# Editing a nanobody against a Nocardia LPD29 protein

The target is the LPD29 domain-containing protein of Nocardia salmonicida.

Target sequence: MTTTRVLHPAAVARRVRAALARRWPGVPFVVRAGRGDWINWVTVRWSDGPPAAAVEDITHRFGSLAHGHDAAGPVVFGIHGVLTDREITAAGYDTVAAAIERRCLVRVPRTDADAIDWTAAYPTKITTPIVLGPSAGTLAGIYGPGQAEPISLSRALAIVADAAELPPARPRCAPPAAAARARLLAVARRMLDTTRSPRTAGVHR

Starting nanobody, numbered sequentially: QVQLVESGGGLVQPGRSLRLSCAASGYFFSGQNMAWYRQAPGKQRELVASIDRGGTTTYADSVKGRFTISRDNGKNTVYLQMNSLKPEDTAVYYCNVVPRDYWGQGTQVTVSS

Computed backbone of the complex, before any changes:
């Protein structure tokens, strides 16, 4: 009988990162052990890509001192939980806006700079139900109780974006040349099997 | 951009209740992990309660059983129900988007006879 080991947050973060990379190899998740008040937590950040609910179906398996295994035997994940933090980019909202315009025959207001005009979208009401599809990863309507109650266009954009799988966001910065080559090789290997992501500390503000 | 506004603070007697509200702009709140912190004069800011986007809550030992954090996604608002208030609960209360560093301006709660 092997002795169960307790993994500290940094080790748990590596396990979470590997699990997410297997499921969504093209999504650049930032997975870290928490700091300060959140020292016994793991955080997961990403832009666009999968909905947070889908990510949480995986990450909740690591929380609340969950049990698991590694090559050395049984382990306990020594964290209180995993915090997910998804950012929807302007491009992500543009994808959602186009889908809503087609399905609801409505125009999403735009500023002179062609960005979504959230101030104008707030008072705009839509009455067409938006029904989400039954599977993650489709831009389907909001699954409601079948009512025709008006909702604001800004709320519809947010609800659809939260539920939708979106194209992954573009990278925000390039790593140093040598590290970039090593990362490209690691990413390519990850697409064939599972590998740990390179360091990303402090650059993505 | 997320902007946070706290409200509902005030002066109350010990044993009474208050309900704090935190409204977020940016058109959806349901995708955020939220927390309440407090800071008493001359003290460090401390975590009081948290709620993740799935509804799982945590509490500081000093408030467990007396305070309840909740959210109403339809109103884009997070609440802190504070029951059985004590003078030790006197502080400025802040809401925060976790793990981001977005803070509101705070609302003063004073518990005094």
């Amino acid at each position: 009988m092997t002795t169960t080991r307790v993994l500290h947050p940094a080790a748990v973060a590596r396990r979470v990162r590997a699990a997410l990379a297997r499921r969504w190899p093209g999504v650049p998740f930032v997975v870290r052990a928490g700091r300060g008040d959140w020292i016994n937590w793991v955080t997961v950040r990403w832009s666009d890509g999968p909905p947070a609910a889908a990510v949480e179906d995986i990450t909740h398996r690591f929380g609340s001192l969950a049990h698991g295994h590694d090559a050395a035997g049984p382990v306990v994940f020594g964290i209180h939980g995993v915090l997910t933090d998804r950012e929807i980019t302007a491009a992500g909202y543009d994808t959602v806006a186009a889908a809503i315009e087609r399905r609801c025959l409505v125009r999403v207001p735009r500023t002179d700079a062609d960005a979504i005009d959230w101030t104008a979208a707030y008072p705009t009401k839509i009455t067409t139900p938006i029904v989400l599809g039954p599977s993650a990863g489709t831009l389907a309507g909001i699954y409601g109780p079948g009512q025709a109650e008006p909702i604001s266009l800004s709320r519809a954009l947010a609800i659809v974006a939260d539920a939708a799988e979106l194209p992954p966001a573009r990278p925000r910065c390039a790593p140093p040349a040598a590290a970039a080559r090593a990362r490209l090789l690691a990413v390519a290997r990850r697409m064939l099997d599972t590998t740990r992501s390179p360091r990303t500390a402090g650059v993505h503000r | 951009q997320v902007q946070l506004v706290e409200s509902g603070g005030g002066l109350v007697q010990p044993g009474r209740s208050l309900r704090l509200s935190c409204a977020a702009s940016g058109y959806f709140f349901s995708g955020q992990n939220m927390a309440w912190y407090r800071q008493a004069p001359g003290k460090q800011r401390e975590l009081v309660a948290s709620i993740d986007r799935g509804g799982t809550t945590t509490y500081a030992d000093s408030v467990k059983g007396r305070f309840t954090i909740s959210r109403d996604n339809g109103k884009n608002t997070v609440y802190l129900q504070m029951n059985s208030l004590k003078p030790e609960d006197t502080a400025v209360y802040y809401c925060n988007v976790v793990p981001r560093d977005y803070w509101g301006q705070g609302t003063q709660v004073t518990v005094s006879s």

None of these binders has been made or assayed; all structures and binding effects are computed.

## Arg100 to Tyr

Q: What happens when the binder's Arg100, in CDR3, becomes Tyr?

A: The edit is predicted to be damaging, leaving no reliable pose. Arg100 forms a salt bridge with target Asp85 and hydrogen-bonds to the Arg86 backbone, despite lying near the positive Arg45. Neutral Tyr presumably gives up more attraction than it relieves repulsion. The start remains the parent sequence, which changes only when a variant improves on it.

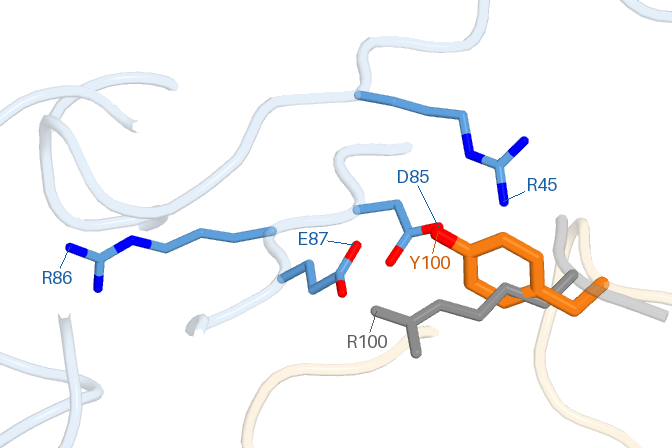
Arg100 to Tyr, overlaid on the parent's pose near Arg45, Asp85 and Arg86, with the old side chain gray, the new orange and target residues blue. Dashes in these pictures mark polar contacts in a single prediction; the description keeps to bonds found in a majority of the models.

## Pro99 to His

Q: How does His fare in place of the neighboring Pro99?

A: It is predicted to be tolerated, without gain, so Pro stays. Pro rests against target Thr43 and Asp85, whereas His touches Thr43 and Trp38, apparently an even trade.

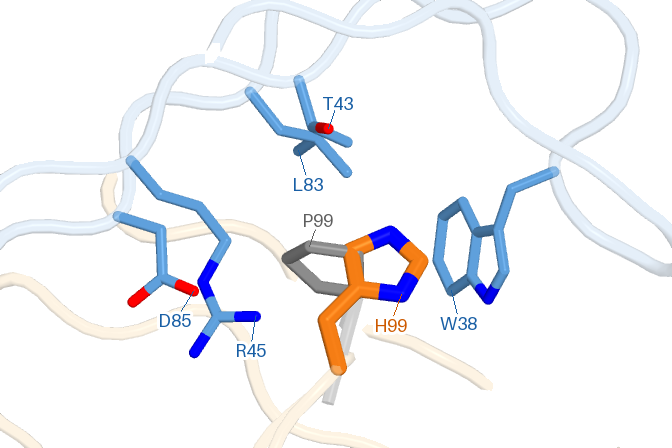
Pro99 to His, with target Trp38, Thr43 and Asp85.

## Pro99 to Asp

Q: What about Asp at the same position?

A: Asp is predicted to be damaging, and no dependable pose emerges. A carboxylate where Pro meets target Asp85 would probably face repulsion.

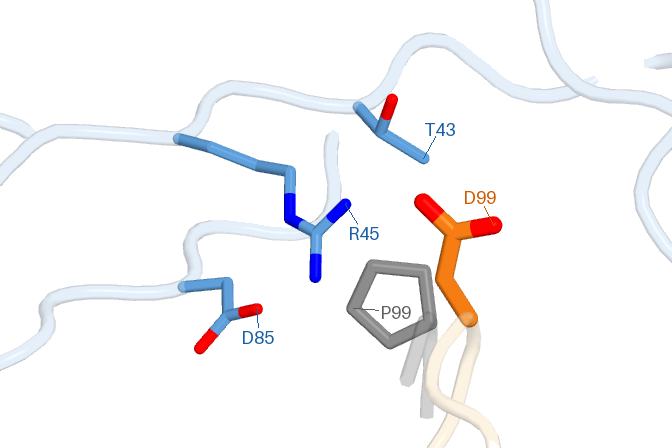
Pro99 to Asp, overlaid on the parent's pose near Thr43, Arg45 and Asp85.

## Val98 to Tyr and Arg100 to Gly

Q: What follows from changing both sides of Pro99, Val98 to Tyr and Arg100 to Gly?

A: The pair is predicted to be damaging, with the placement uncertain. Tyr may crowd target Trp38, which Val touches, and Gly cannot keep the salt bridge to Asp85. Either could be responsible.

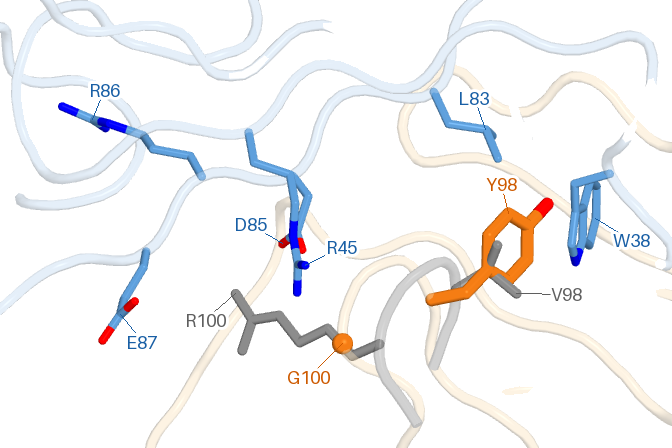
Val98 to Tyr and Arg100 to Gly, overlaid on the parent's pose near Trp38 and Asp85.

## Pro99 to Lys

Q: How does a positive charge, Lys, do at position 99?

A: This too is predicted to be damaging, and yields no trustworthy pose. Pro's site by target Thr43 has both Asp85 and Arg45 nearby, so a full charge of either sign may be awkward, while the mostly neutral His fits.

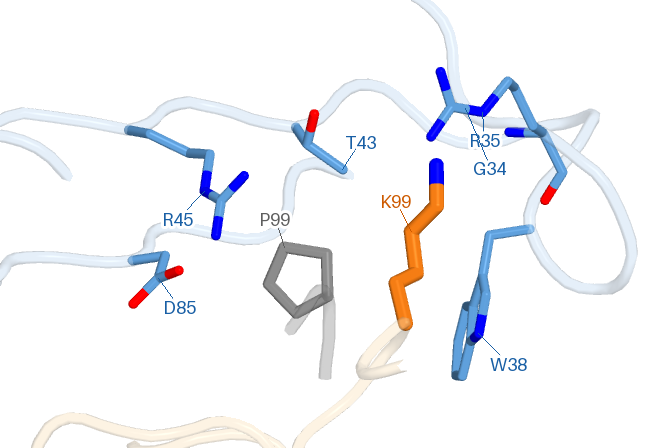
Pro99 to Lys, overlaid on the parent's pose near Thr43, Arg45 and Asp85.

## Asn33 to Leu

Q: In CDR1, what does Asn33 to Leu do?

A: Leu is predicted to be damaging, and the binder's position becomes unclear. Asn lies against target Leu83 and hydrogen-bonds to the Thr84 backbone. Leu is similar in size but cannot make that bond, which may explain the loss.

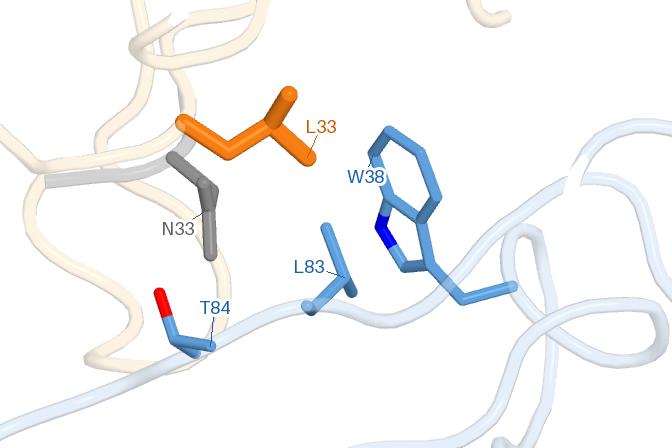
Asn33 to Leu, with target Leu83 and Thr84.

## Gln32 to Lys

Q: One residue earlier, what comes of Gln32 to Lys?

A: The edit is predicted to be advantageous, and this variant becomes the parent sequence. Gln only grazes target Asp85. Lys forms salt bridges with Asp85 and Glu87 and hydrogen-bonds to the Arg86 backbone. The pose shifts, and the binder's Arg100 also reaches Glu87. This acidic patch seems to have room for more positive charge.

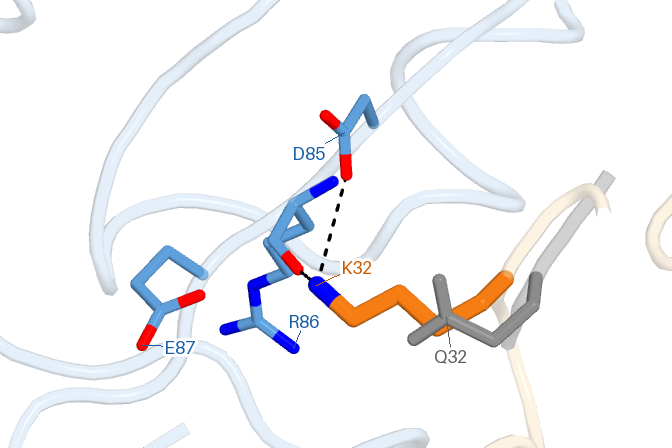
Gln32 to Lys, with target Asp85, Arg86 and Glu87.

## Gly26 to Val and Gly54 to Arg

Q: What if Gly26 in CDR1 becomes Val and Gly54 in CDR2 becomes Arg?

A: Together they are predicted to be advantageous, and both enter the parent sequence. Neither Gly holds a lasting contact, nor does Val26. Arg54 lies against target Glu56 and His60, pairing its charge with Glu56. The binder moves, and its Phe28 leaves target Ser154. Arg54 is the more visible contributor, but neither edit is tried alone.

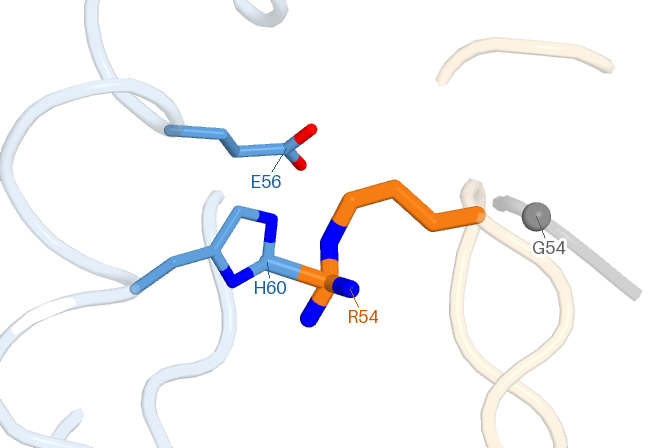
Gly54 to Arg, with target Glu56 and His60.

## Arg53 to Leu and Val98 to Tyr

Q: How does Arg53 to Leu, in CDR2, combine with Val98 to Tyr?

A: The combination is predicted to be severely damaging, with no credible pose. Arg53 rests on target Ala52 and Glu56 and forms salt bridges with Glu56 and Asp162, which Leu cannot do. Tyr98 may again crowd Trp38, so the blame cannot be apportioned.

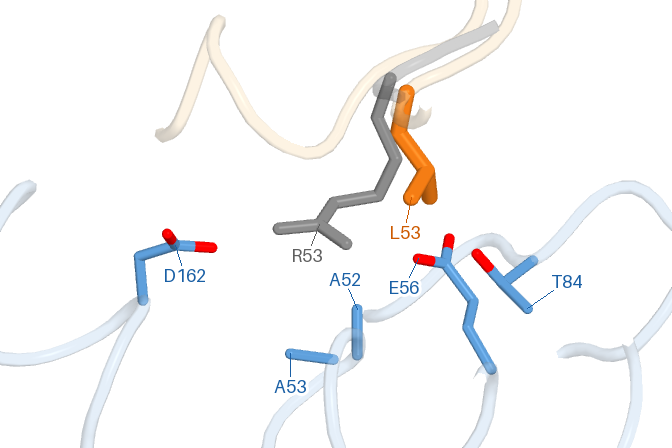
Arg53 to Leu, overlaid on the parent's pose near Ala52, Glu56 and Asp162.

## Arg53 to Lys

Q: What about Arg53 to Lys, on its own?

A: Even this conservative edit is predicted to be severely damaging, leaving the pose unresolved. Lys keeps the charge, but spanning target Glu56 and Asp162 probably takes Arg's longer reach and broad guanidinium group.

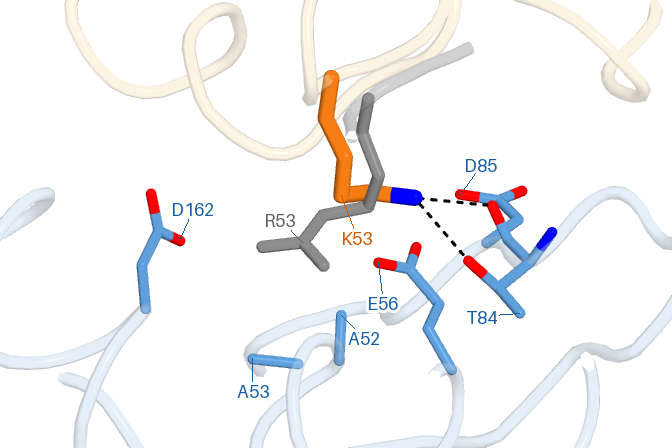
Arg53 to Lys, with target Ala52, Glu56 and Asp162.

## Val98 to Ile

Q: What does the extra carbon of Val98 to Ile bring?

A: Ile is predicted to be tolerated, and the parent sequence keeps Val. The pose adjusts, but both branched, hydrophobic side chains sit against target Trp38.

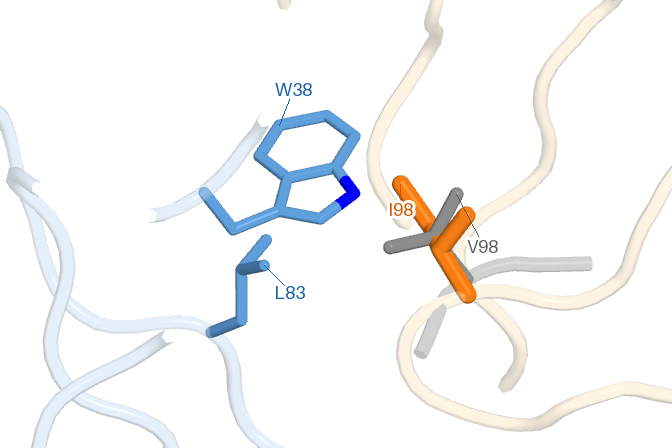
Val98 to Ile, with target Trp38 and Leu83.

## Arg54 to Lys

Q: How does position 54 respond to exchanging Arg for Lys?

A: The swap is predicted to be tolerated, though it is not adopted. Lys merely brushes target Glu56, giving up Arg's salt bridge and its contact with His60. Those interactions therefore seem dispensable, unlike those of Arg53.

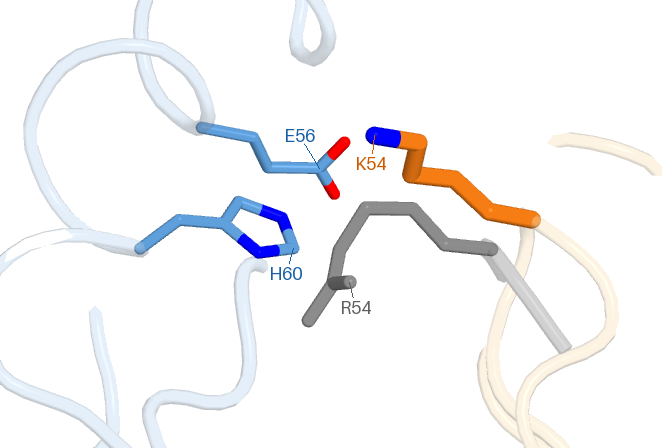
Arg54 to Lys, with target Glu56 and His60.

## Tyr27 to Phe

Q: What happens when CDR1 loses a hydroxyl through Tyr27 to Phe?

A: Phe is predicted to be tolerated, with no benefit, so Tyr stays. Although the binder shifts, either ring lies against target Trp118, suggesting that the hydroxyl adds little.

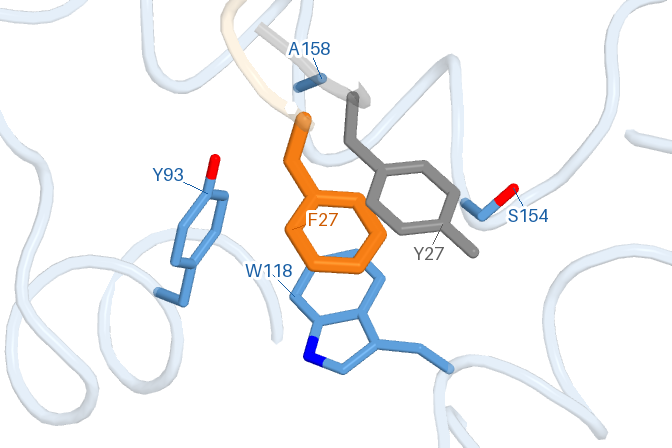
Tyr27 to Phe, with target Tyr93 and Trp118.

## Arg53 to Asn

Q: How does the small, polar Asn do in place of Arg53?

A: It is predicted to be severely damaging, and no convincing pose is found. Short and uncharged, Asn cannot reproduce the salt bridges to target Glu56 and Asp162, consistent with a need for both reach and charge.

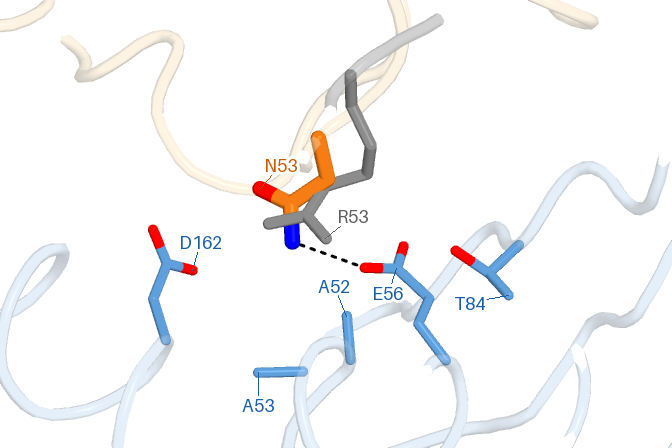
Arg53 to Asn, with target Ala52, Glu56 and Asp162.

## Asn33 to Arg and Arg100 to Leu

Q: What results from pairing Asn33 to Arg with Arg100 to Leu?

A: This variant is predicted to be severely damaging, and cannot be placed reliably. Leu100 forfeits the salt bridges to target Asp85 and Glu87, while Arg33 may be too long to copy Asn's bond to the Thr84 backbone. Their separate costs are unknown.

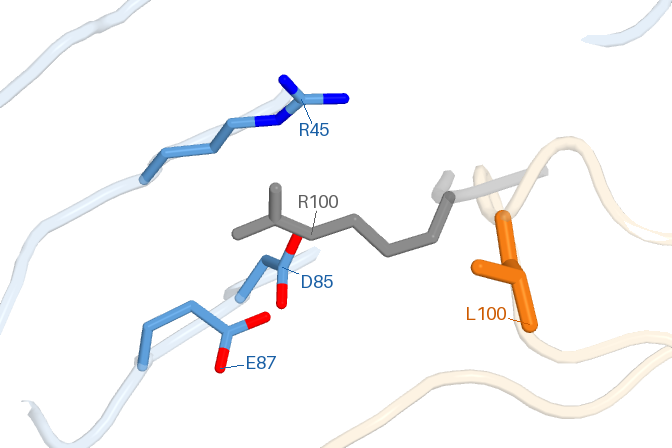
Arg100 to Leu, overlaid on the parent's pose near Arg45, Asp85 and Glu87.

## Tyr27 to Asn and Pro99 to Ala

Q: What if Tyr27 shrinks to Asn and Pro99 to Ala?

A: The pair is predicted to be tolerated, and the parent sequence stands. Asn27 keeps target Trp118 and adds Tyr93, while Ala99 trades Thr43 and Asp85 for Trp38. In the shifted pose, the binder's Gly74, Lys75 and Val98 gain contacts while its Asn33, Ser50 and Arg54 lose packing, changes that seem to cancel.

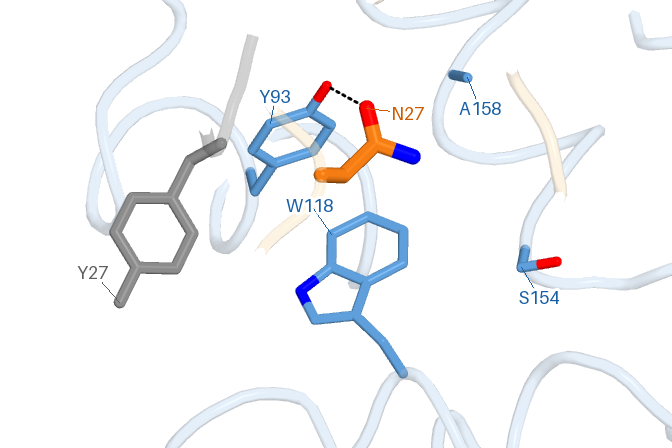
Tyr27 to Asn, with the parent overlaid on the variant's pose near Tyr93 and Trp118.

## Pro99 to Tyr

Q: How does a large aromatic, Tyr, fare at position 99?

A: Tyr is predicted to be tolerated, but Pro is retained. As the pose moves, Tyr keeps target Thr43, exchanges Asp85 for Trp38 and hydrogen-bonds to the Arg35 backbone. Charge appears to matter more here than size.

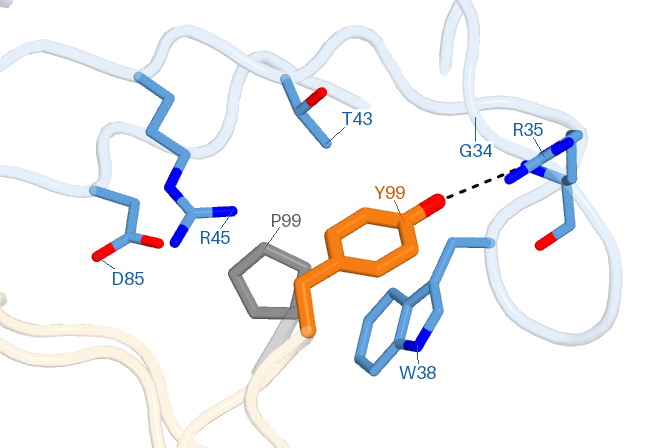
Pro99 to Tyr, with target Arg35, Trp38 and Thr43.

## Asp52 to Leu

Q: In CDR2, what does Asp52 to Leu do?

A: Leu is predicted to be advantageous and is carried forward. Asp has no consistent partner, whereas Leu packs against target Trp41. With the pose shifted, the binder's Arg54 gains a salt bridge to Asp57 and a hydrogen bond to the Ala53 backbone, and its Val98 reaches Leu83. Covering Trp41 and removing a negative charge near an acidic surface may both help.

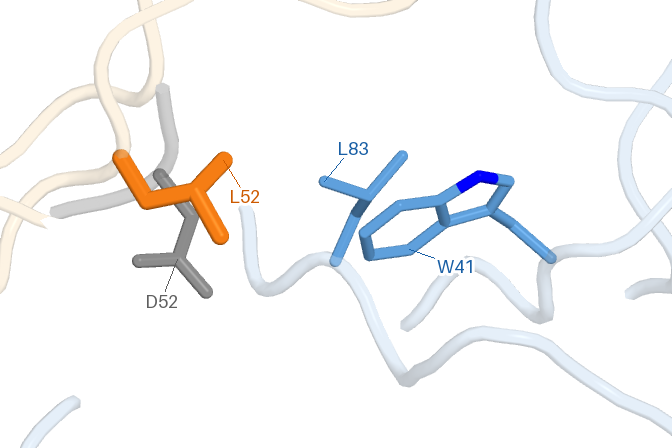
Asp52 to Leu, with target Trp41 and Leu83.

## The resulting design

The best design combines Gly26 to Val, Gln32 to Lys, Asp52 to Leu and Gly54 to Arg. It is predicted to be far better than the start, with moderate confidence in the interface.

Final sequence: QVQLVESGGGLVQPGRSLRLSCAASVYFFSGKNMAWYRQAPGKQRELVASILRRGTTTYADSVKGRFTISRDNGKNTVYLQMNSLKPEDTAVYYCNVVPRDYWGQGTQVTVSS

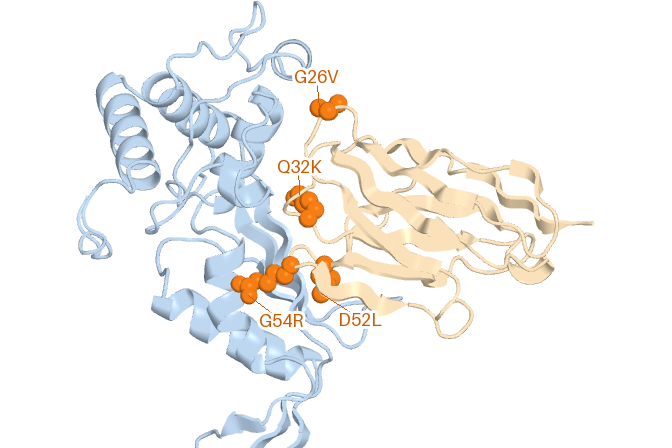
The final complex, with the target pale blue, the binder pale orange and the changed side chains as orange spheres.

## What this target wants

The predictions favor positive side chains facing the target's acidic patches. Binder Lys32 and Arg100 engage Asp85 and Glu87 on a strand, while Arg53 spans Glu56 and Asp162 on the helices. Position 53 appears to need Arg itself, whereas 54 also accepts Lys.

Alongside these charges, they favor hydrophobic cover: binder Leu52 on target Trp41, and Val or Ile at 98 on Trp38. The framework's Tyr37 and Leu47, never varied here, also meet Trp38. Position 33 does best as Asn, bonded to the target's Thr84 backbone.

Position 27 seems permissive, as does 99 for uncharged residues. The predictions argue against replacing Arg53 or Asn33, removing the charge at 100, or adding one at 99. Tyr98 is suspect too, though it appears only alongside other edits.